Biochemist: The target is the flagellar assembly factor FliW from Desulfobotulus: MQIETAKFGVIEVEEDKILHLPYGLAGFPGEERFVILDKEDTRPFCWLQCVDVPAIALMLMDPCLFKPDYSVDLAPVREEMGWTEEPEDDLLLYVVVRMYSEEGDNPEKEAALRLVANLVSPLLVNAEKRQAVQIVMYDTHYSYEHPVV

The starting minibinder is: GVDDFLKLNIDDPKVRIETYTIVAMVKLAFLLFIDPDDIDGPESQRKIKMLDKIMKKKFRKLRDKYGKEYPELKKAVEEYVAQ

Co-folded model of the target and the binder:
Amino acid sequence: MQIETAKFGVIEVEEDKILHLPYGLAGFPGEERFVILDKEDTRPFCWLQCVDVPAIALMLMDPCLFKPDYSVDLAPVREEMGWTEEPEDDLLLYVVVRMYSEEGDNPEKEAALRLVANLVSPLLVNAEKRQAVQIVMYDTHYSYEHPVV
Amino acid sequence: GVDDFLKLNIDDPKVRIETYTIVAMVKLAFLLFIDPDDIDGPESQRKIKMLDKIMKKKFRKLRDKYGKEYPELKKAVEEYVAQ
């Protein structure tokens, strides 16, 4: 099927690659249909693209690439979602990353470009069931703005 | 160009991923911060110059961190920042 995207124009996606997020995504309540886009020229990032809203796309990264000791207790969310049939190794874990300039609010600041990861709210993907859920770890030592590089 | 970094033979996965991440940041900065409908405008040109300076700084830091171990990375950085 074809979907519109603000960043990539009209793209072709396979319907069996569309993920259902029954609890949506923080900041975008009501949007439950997403696809992960792996653009070779922007690796190691991939994109969580909303199917229904072209402007909604978030950058994702495998946290093990920059923080190999990152650990999330998957048992509660696996039980809630009914994902206990799949081994944990078959589930994919991503974090939302964002890039921003520190010049924005203070022009006297030295210009810098930051790439940070939200380690508090990872995305857990079950490709077999075509579902995903954002986990929120309210009692954690992890940061919302962990430096990637 | 920045794709020259992708041709380097970097055997340490940590160094390779950090290099590729910076390369991807260069490629994405245009997409994320520059209005495609006003590339020649003064605001876009200011942002392009600022991004160029920022990216050169990031590659200099990469060179400083790994350039002794990876001379070809150091050379690629020096060629990139000279542009």
């Amino acid at each position: 099927m074809q979907i519109e995207t603000a960043k990539f124009g009209v793209i072709e996606v396979e319907e069996d690659k569309i993920l259902h997020l029954p609890y949506g995504l923080a900041g975008f309540p009501g949007e439950e249909r997403f696809v992960i886009l792996d653009k070779e020229d922007t690796r190691p990032f991939c994109w969580l693209q909303c199917v229904d809203v072209p402007a909604i796309a978030l950058m994702l990264m495998d946290p093990c690439l920059f923080k190999p000791d990152y650990s999330v207790d998957l048992a509660p969310v696996r039980e809630e979602m009914g994902w206990t049939e799949e081994p944990e190794d078959d589930l994919l874990l991503y974090v939302v990353v964002r890039m921003y300039s520190e010049e924005g609010d203070n022009p006297e600041k030295e210009a810098a470009l930051r790439l940070v990861a939200n380690l508090v709210s990872p995305l857990l993907v079950n490709a077999e069931k075509r579902q995903a859920v954002q986990i929120v770890m309210y009692d954690t030592h992890y940061s919302y703005e962990h430096p990637v590089v | 160009g920045v794709d020259d970094f992708l041709k380097l033979n970097i055997d340490d996965p940590k160094v390779r991923i950090e290099t590729y991440t910076i390369v991807a940041m260069v490629k994405l900065a245009f997409l994320l911060f520059i209005d495609p409908d006003d590339i020649d405008g003064p605001e876009s040109q200011r942002k392009i110059k600022m991004l160029d300076k920022i990216m050169k700084k990031k590659f200099r830091k990469l060179r400083d961190k790994y350039g002794k171990e990876y001379p070809e990375l150091k050379k690629a950085v020096e060629e990139y920042v000279a542009q």

Structural biologist: All structures and binding outcomes here are computed predictions, not laboratory measurements.

Biochemist: What does P71→K do to the starting binder, our first parent?

Structural biologist: Predicted affinity stays about level, so the parent stays. Neither proline nor lysine at this helix 4 position keeps a steady contact with the target, and the contacts that shift elsewhere make no clear net difference.

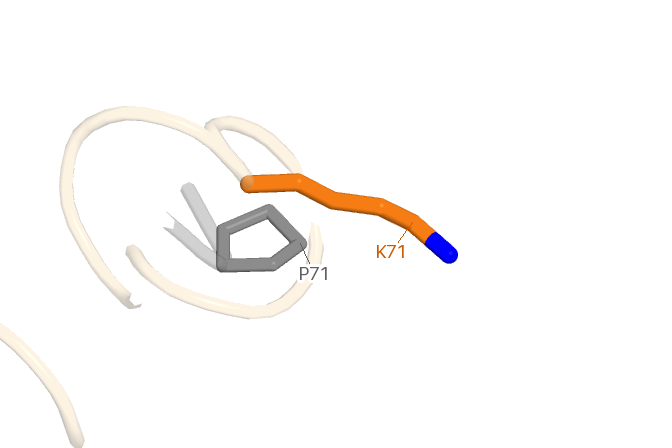
P71→K, with the old side chain gray and the new one orange; target residues, blue in close-ups, are too distant to appear here. In every panel, a dashed line is a polar contact in that particular model; some don't hold up in repeat predictions, and the text doesn't count them.

Biochemist: How about A24→N, in helix 2?

Structural biologist: The candidate is less likely to bind, by the model, and is set aside. The alanine rests against target T42 and F45. With asparagine, the binder cannot be placed reliably, so a poor fit for the larger, polar group is only an inference.

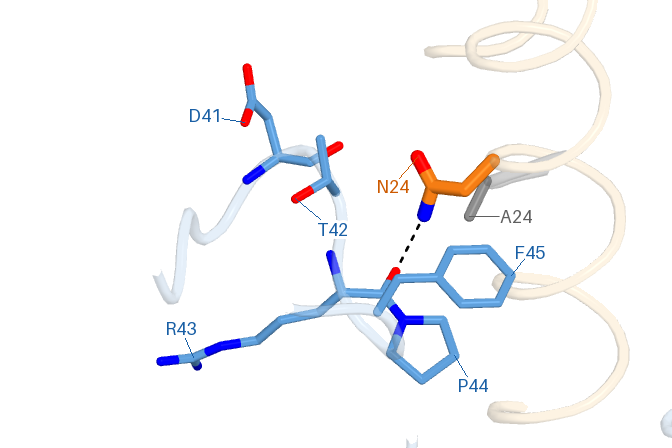
A24→N beside target D41, T42, R43, P44 and F45.

Biochemist: And L51→F, in helix 3?

Structural biologist: Predicted affinity rises sharply, and this candidate becomes the parent. Leucine only grazes target L113, whereas phenylalanine settles against it. The larger ring probably fills a gap and buries more hydrophobic surface.

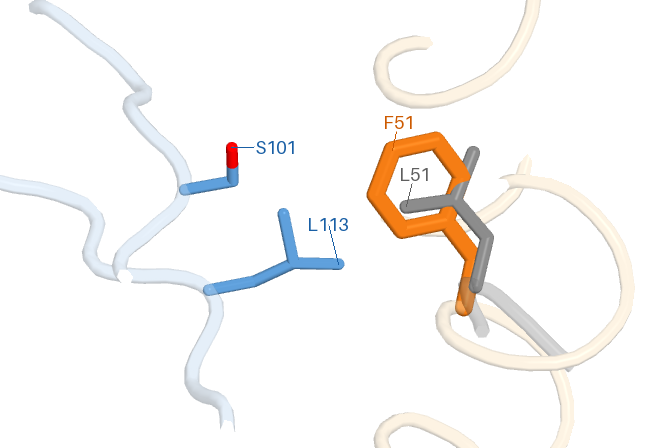
L51→F with target S101 and L113.

Biochemist: What happens with L31→F, in helix 2?

Structural biologist: That change is expected to reduce affinity, so leucine stays. Leucine lies against target W47, and phenylalanine keeps that contact while also reaching target K7 and F8. The added contacts do not explain the decline, though the rigid ring may fit less comfortably.

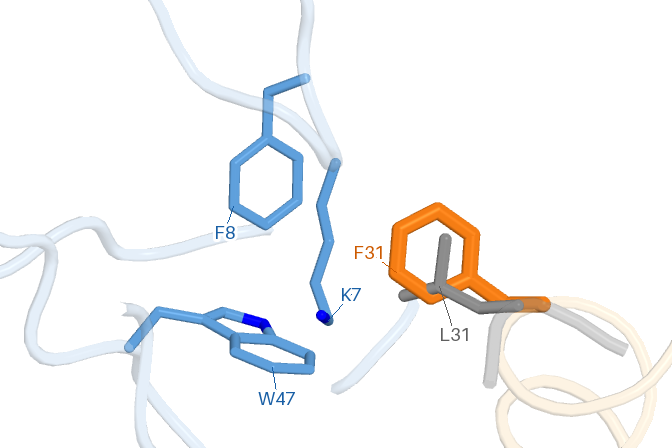
L31→F among target K7, F8 and W47.

Biochemist: What about L28→T, a turn earlier?

Structural biologist: The predicted effect is neutral, and the parent is kept. Leucine touches target T42, F45, W47, M59 and M99, a largely hydrophobic patch. The shorter threonine gives up T42 and F45. Elsewhere, binder L31 gains target F8, and binder M55 loses target L113. Leucine's full length seems dispensable here.

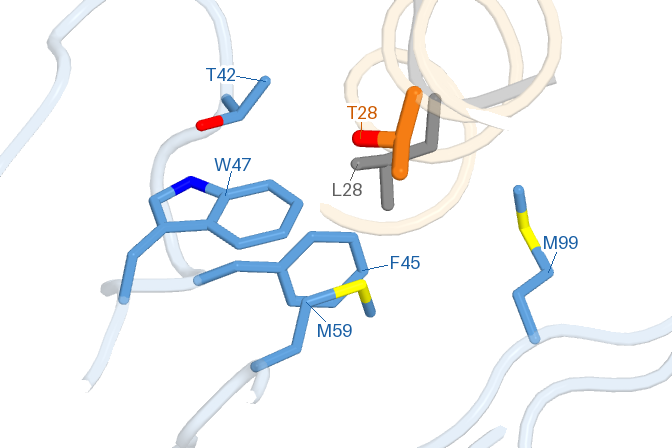
L28→T facing target T42, F45, W47, M59 and M99.

Biochemist: How does M25→I fare, also in helix 2?

Structural biologist: The modelled interaction gets much weaker, and the change is dropped. Methionine reaches target M99, L113 and L115, but isoleucine misses L113. Binder M55 also loses that residue, and binder K58 loses its hydrogen bond to the L113 backbone. A long, flexible chain may enter this site in a way that a shorter, branched one cannot.

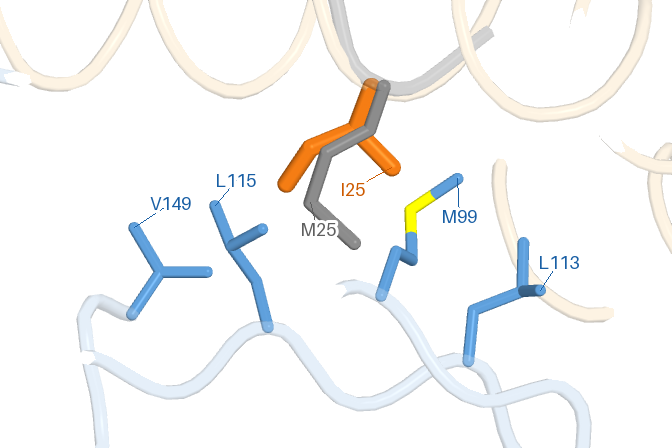
M25→I with target M99, L113, L115 and V149.

Biochemist: What does L31→R do?

Structural biologist: Predicted affinity falls steeply, so the parent keeps L31. Arginine loses the packing against target W47 and only brushes target F8. Binder L28 also parts from target M99, and binder M55 from target L113. A charged group is probably a poor substitute for leucine against this aromatic surface.

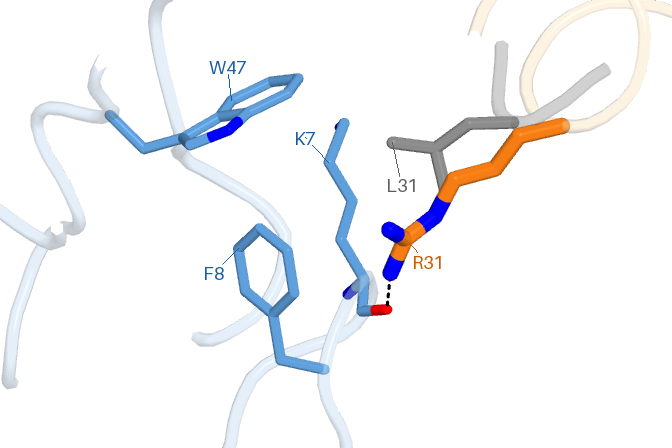
L31→R near target K7, F8 and W47.

Biochemist: And L28→V?

Structural biologist: This change is expected to enhance affinity, and it joins F51 in the new parent. Valine retains leucine's contacts with target T42, F45, W47, M59 and M99. Binder L31 gains target F8, while binder F33 trades target Y100 for S101. A compact side chain may let the helix sit more snugly. Threonine has a similar shape but brings no predicted gain, which suggests that being nonpolar matters too.

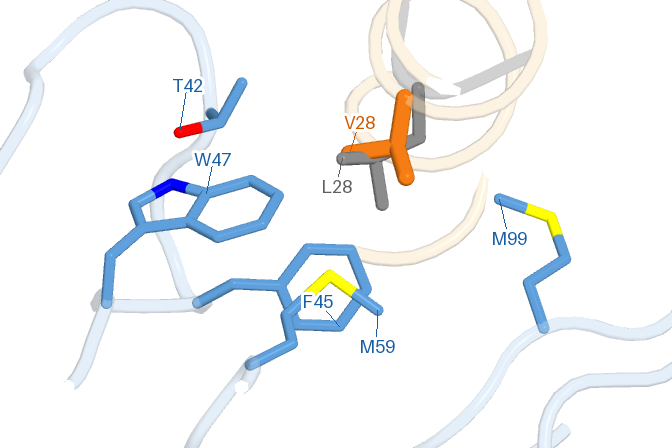
L28→V facing target T42, F45, W47, M59 and M99.

Biochemist: On that parent, what does A24→I do?

Structural biologist: The predicted effect is strongly negative, and alanine stays. Isoleucine adds target R43 and P44 to alanine's partners, T42 and F45. However, binder T21, K27 and V28 lose their packing against target F45, D41 and T42, respectively. The extra bulk seems to prop its neighbours away from this target loop.

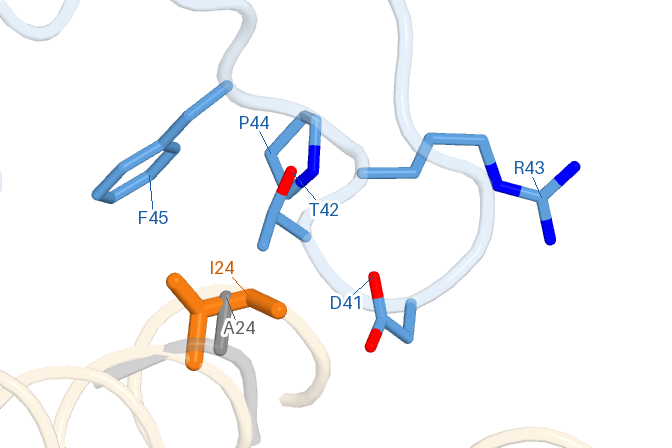
A24→I beside target D41, T42, R43, P44 and F45.

Biochemist: What about A24→W?

Structural biologist: The candidate is far less likely to bind, by the model, and is not kept. Tryptophan hydrogen-bonds to the backbone of target T42 and spreads over T42, R43, F45, W47 and M59. Yet binder K27, V28 and L32 lose packing against target D41, T42 and K7, respectively. The ring apparently gains its contacts at its neighbours' expense.

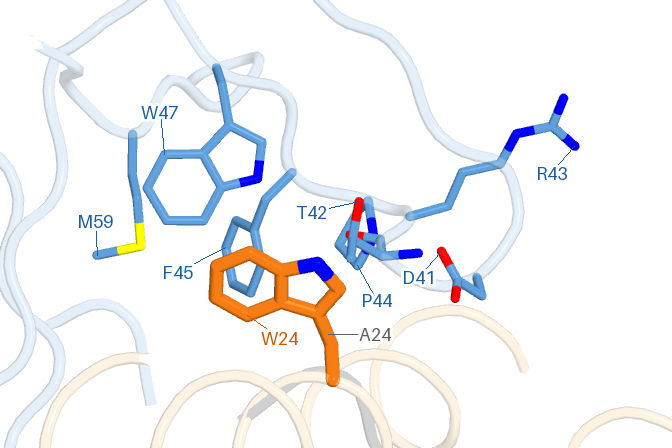
A24→W with the target loop from D41 to F45, plus W47 and M59.

Biochemist: How does K57→A fare, in helix 3?

Structural biologist: The modelled interaction is about as strong as before, and the parent stays. Lysine forms a salt bridge with target E110, while alanine has no lasting target contact. That bridge may contribute little, as is common when water competes for both charges.

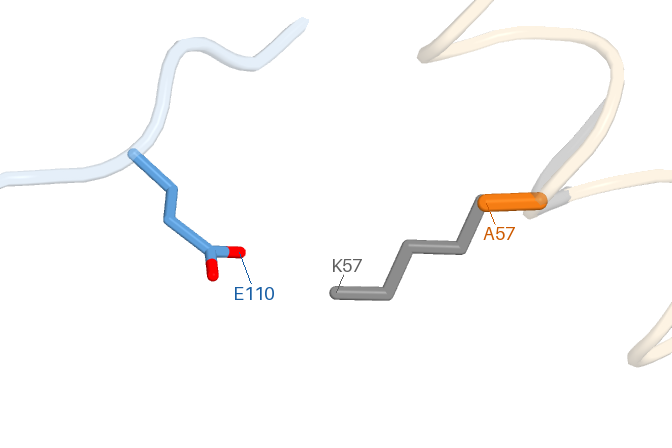
K57→A with target E110.

Biochemist: What happens with F51→L, restoring the starting residue?

Structural biologist: Predicted affinity falls, so phenylalanine is retained. Leucine again scarcely reaches target L113. Binder L32 and F33 also lose target M99, and F33 loses target S101. The ring is thus favored with either leucine or valine at binder position 28, and it may help seat helix 2.

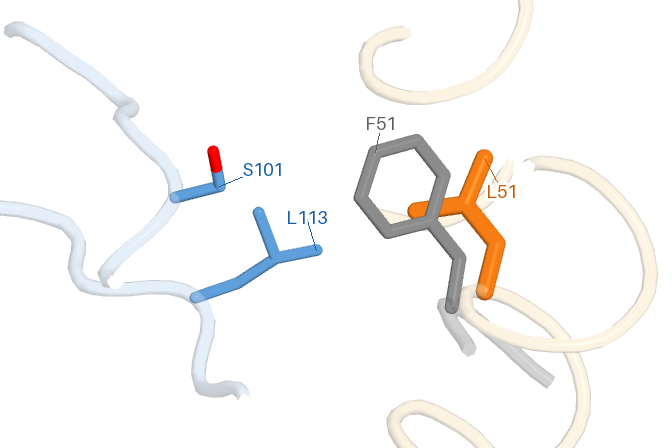
F51→L with target S101 and L113.

Biochemist: And A24→Y?

Structural biologist: It is expected to reduce affinity greatly, and the parent is unchanged. Tyrosine lies along the target loop from D41 to F45, but binder K27 loses both its packing against D41 and its hydrogen bond to that residue's backbone. Every replacement tried at position 24 is larger than alanine and fares worse, which points to limited room.

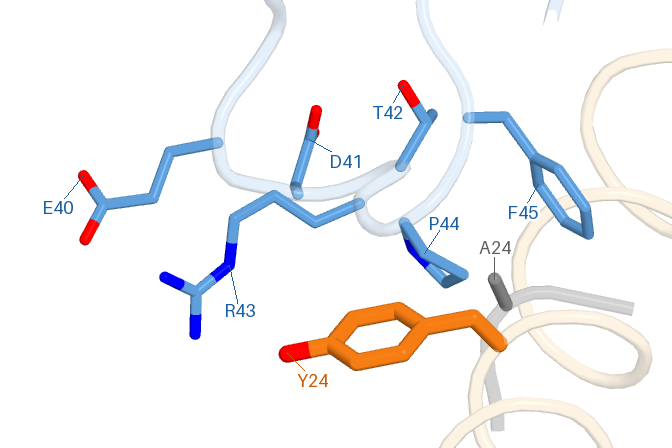
A24→Y beside target E40, D41, T42, R43, P44 and F45.

Biochemist: What does T21→I do, earlier in helix 2?

Structural biologist: Predicted affinity hardly moves, so threonine stays. Both residues touch target V149, and isoleucine exchanges target F45 for P44, M61 and V148. Meanwhile, binder M25 loses target L113, and binder L32 loses target M99. The gains and losses may cancel.

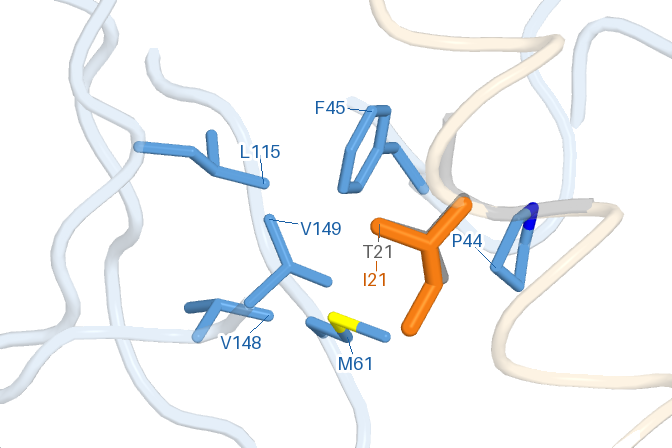
T21→I among target P44, F45, M61, L115, V148 and V149.

Biochemist: How about M25→V?

Structural biologist: The modelled interaction gets weaker, and methionine is kept. Valine holds on to target M99 but falls short of L113 and L115. Binder A29 picks up target L113, while binder M55 loses it. As with isoleucine, a short, branched side chain seems unable to match methionine's reach.

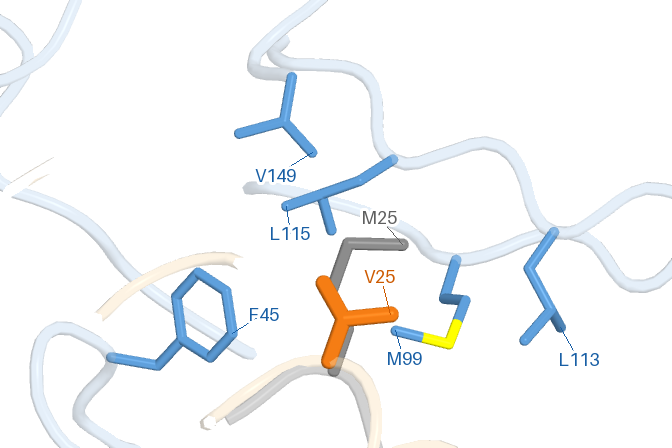
M25→V with target F45, M99, L113, L115 and V149.

Biochemist: And F33→D, further along helix 2?

Structural biologist: Predicted affinity falls a long way, and the change is discarded. Phenylalanine sits against target M99 and S101, whereas aspartate finds no stable partner. Binder L32 loses target M99, binder F51 loses target L113, and the salt bridge from binder R46 to target E103 disappears. Replacing the ring with a small, charged group probably loosens a hydrophobic cluster that spans both helices.

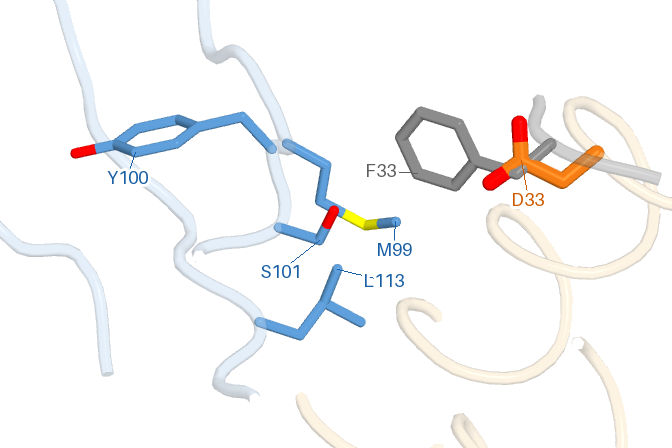
F33→D with target M99, Y100, S101 and L113.

Biochemist: Which candidate is best overall?

Structural biologist: The one carrying L28→V + L51→F. Its interface is modelled with confidence, and its predicted affinity is far above that of the start. Its sequence is: GVDDFLKLNIDDPKVRIETYTIVAMVKVAFLLFIDPDDIDGPESQRKIKMFDKIMKKKFRKLRDKYGKEYPELKKAVEEYVAQ

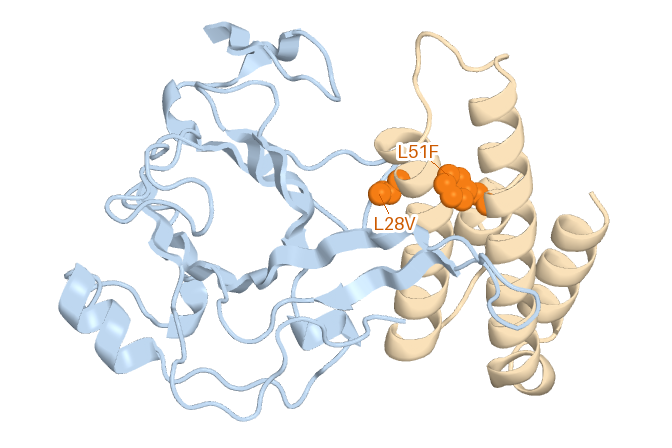
The whole final complex, with the target pale blue, the binder pale orange and the side chains from L28→V + L51→F as orange spheres.

Biochemist: So what does this target want from a binder?

Structural biologist: The predictions favor a well-fitted hydrophobic face on helices 2 and 3. In helix 2, that means small A24 against target T42 and F45, compact, nonpolar V28 on the patch around target W47 and M59, and aliphatic L31 beside target W47. Long, flexible M25 spans target M99, L113 and L115, while F33 covers target M99. In helix 3, aromatic F51 reaches target L113, alongside binder I54 and M55. Binder K27 and K58 hydrogen-bond to the target backbone at D41 and L113, though no candidate tests them directly.

Binder positions 21 and 57 tolerate the changes tried, as does 71, away from the interface. The predictions disfavor extra bulk at 24, short, branched side chains at 25, phenylalanine or arginine at 31, and aspartate at 33. Overall, they favor side chains sized to their sites, since added contacts alone do not ensure a stronger modelled interaction.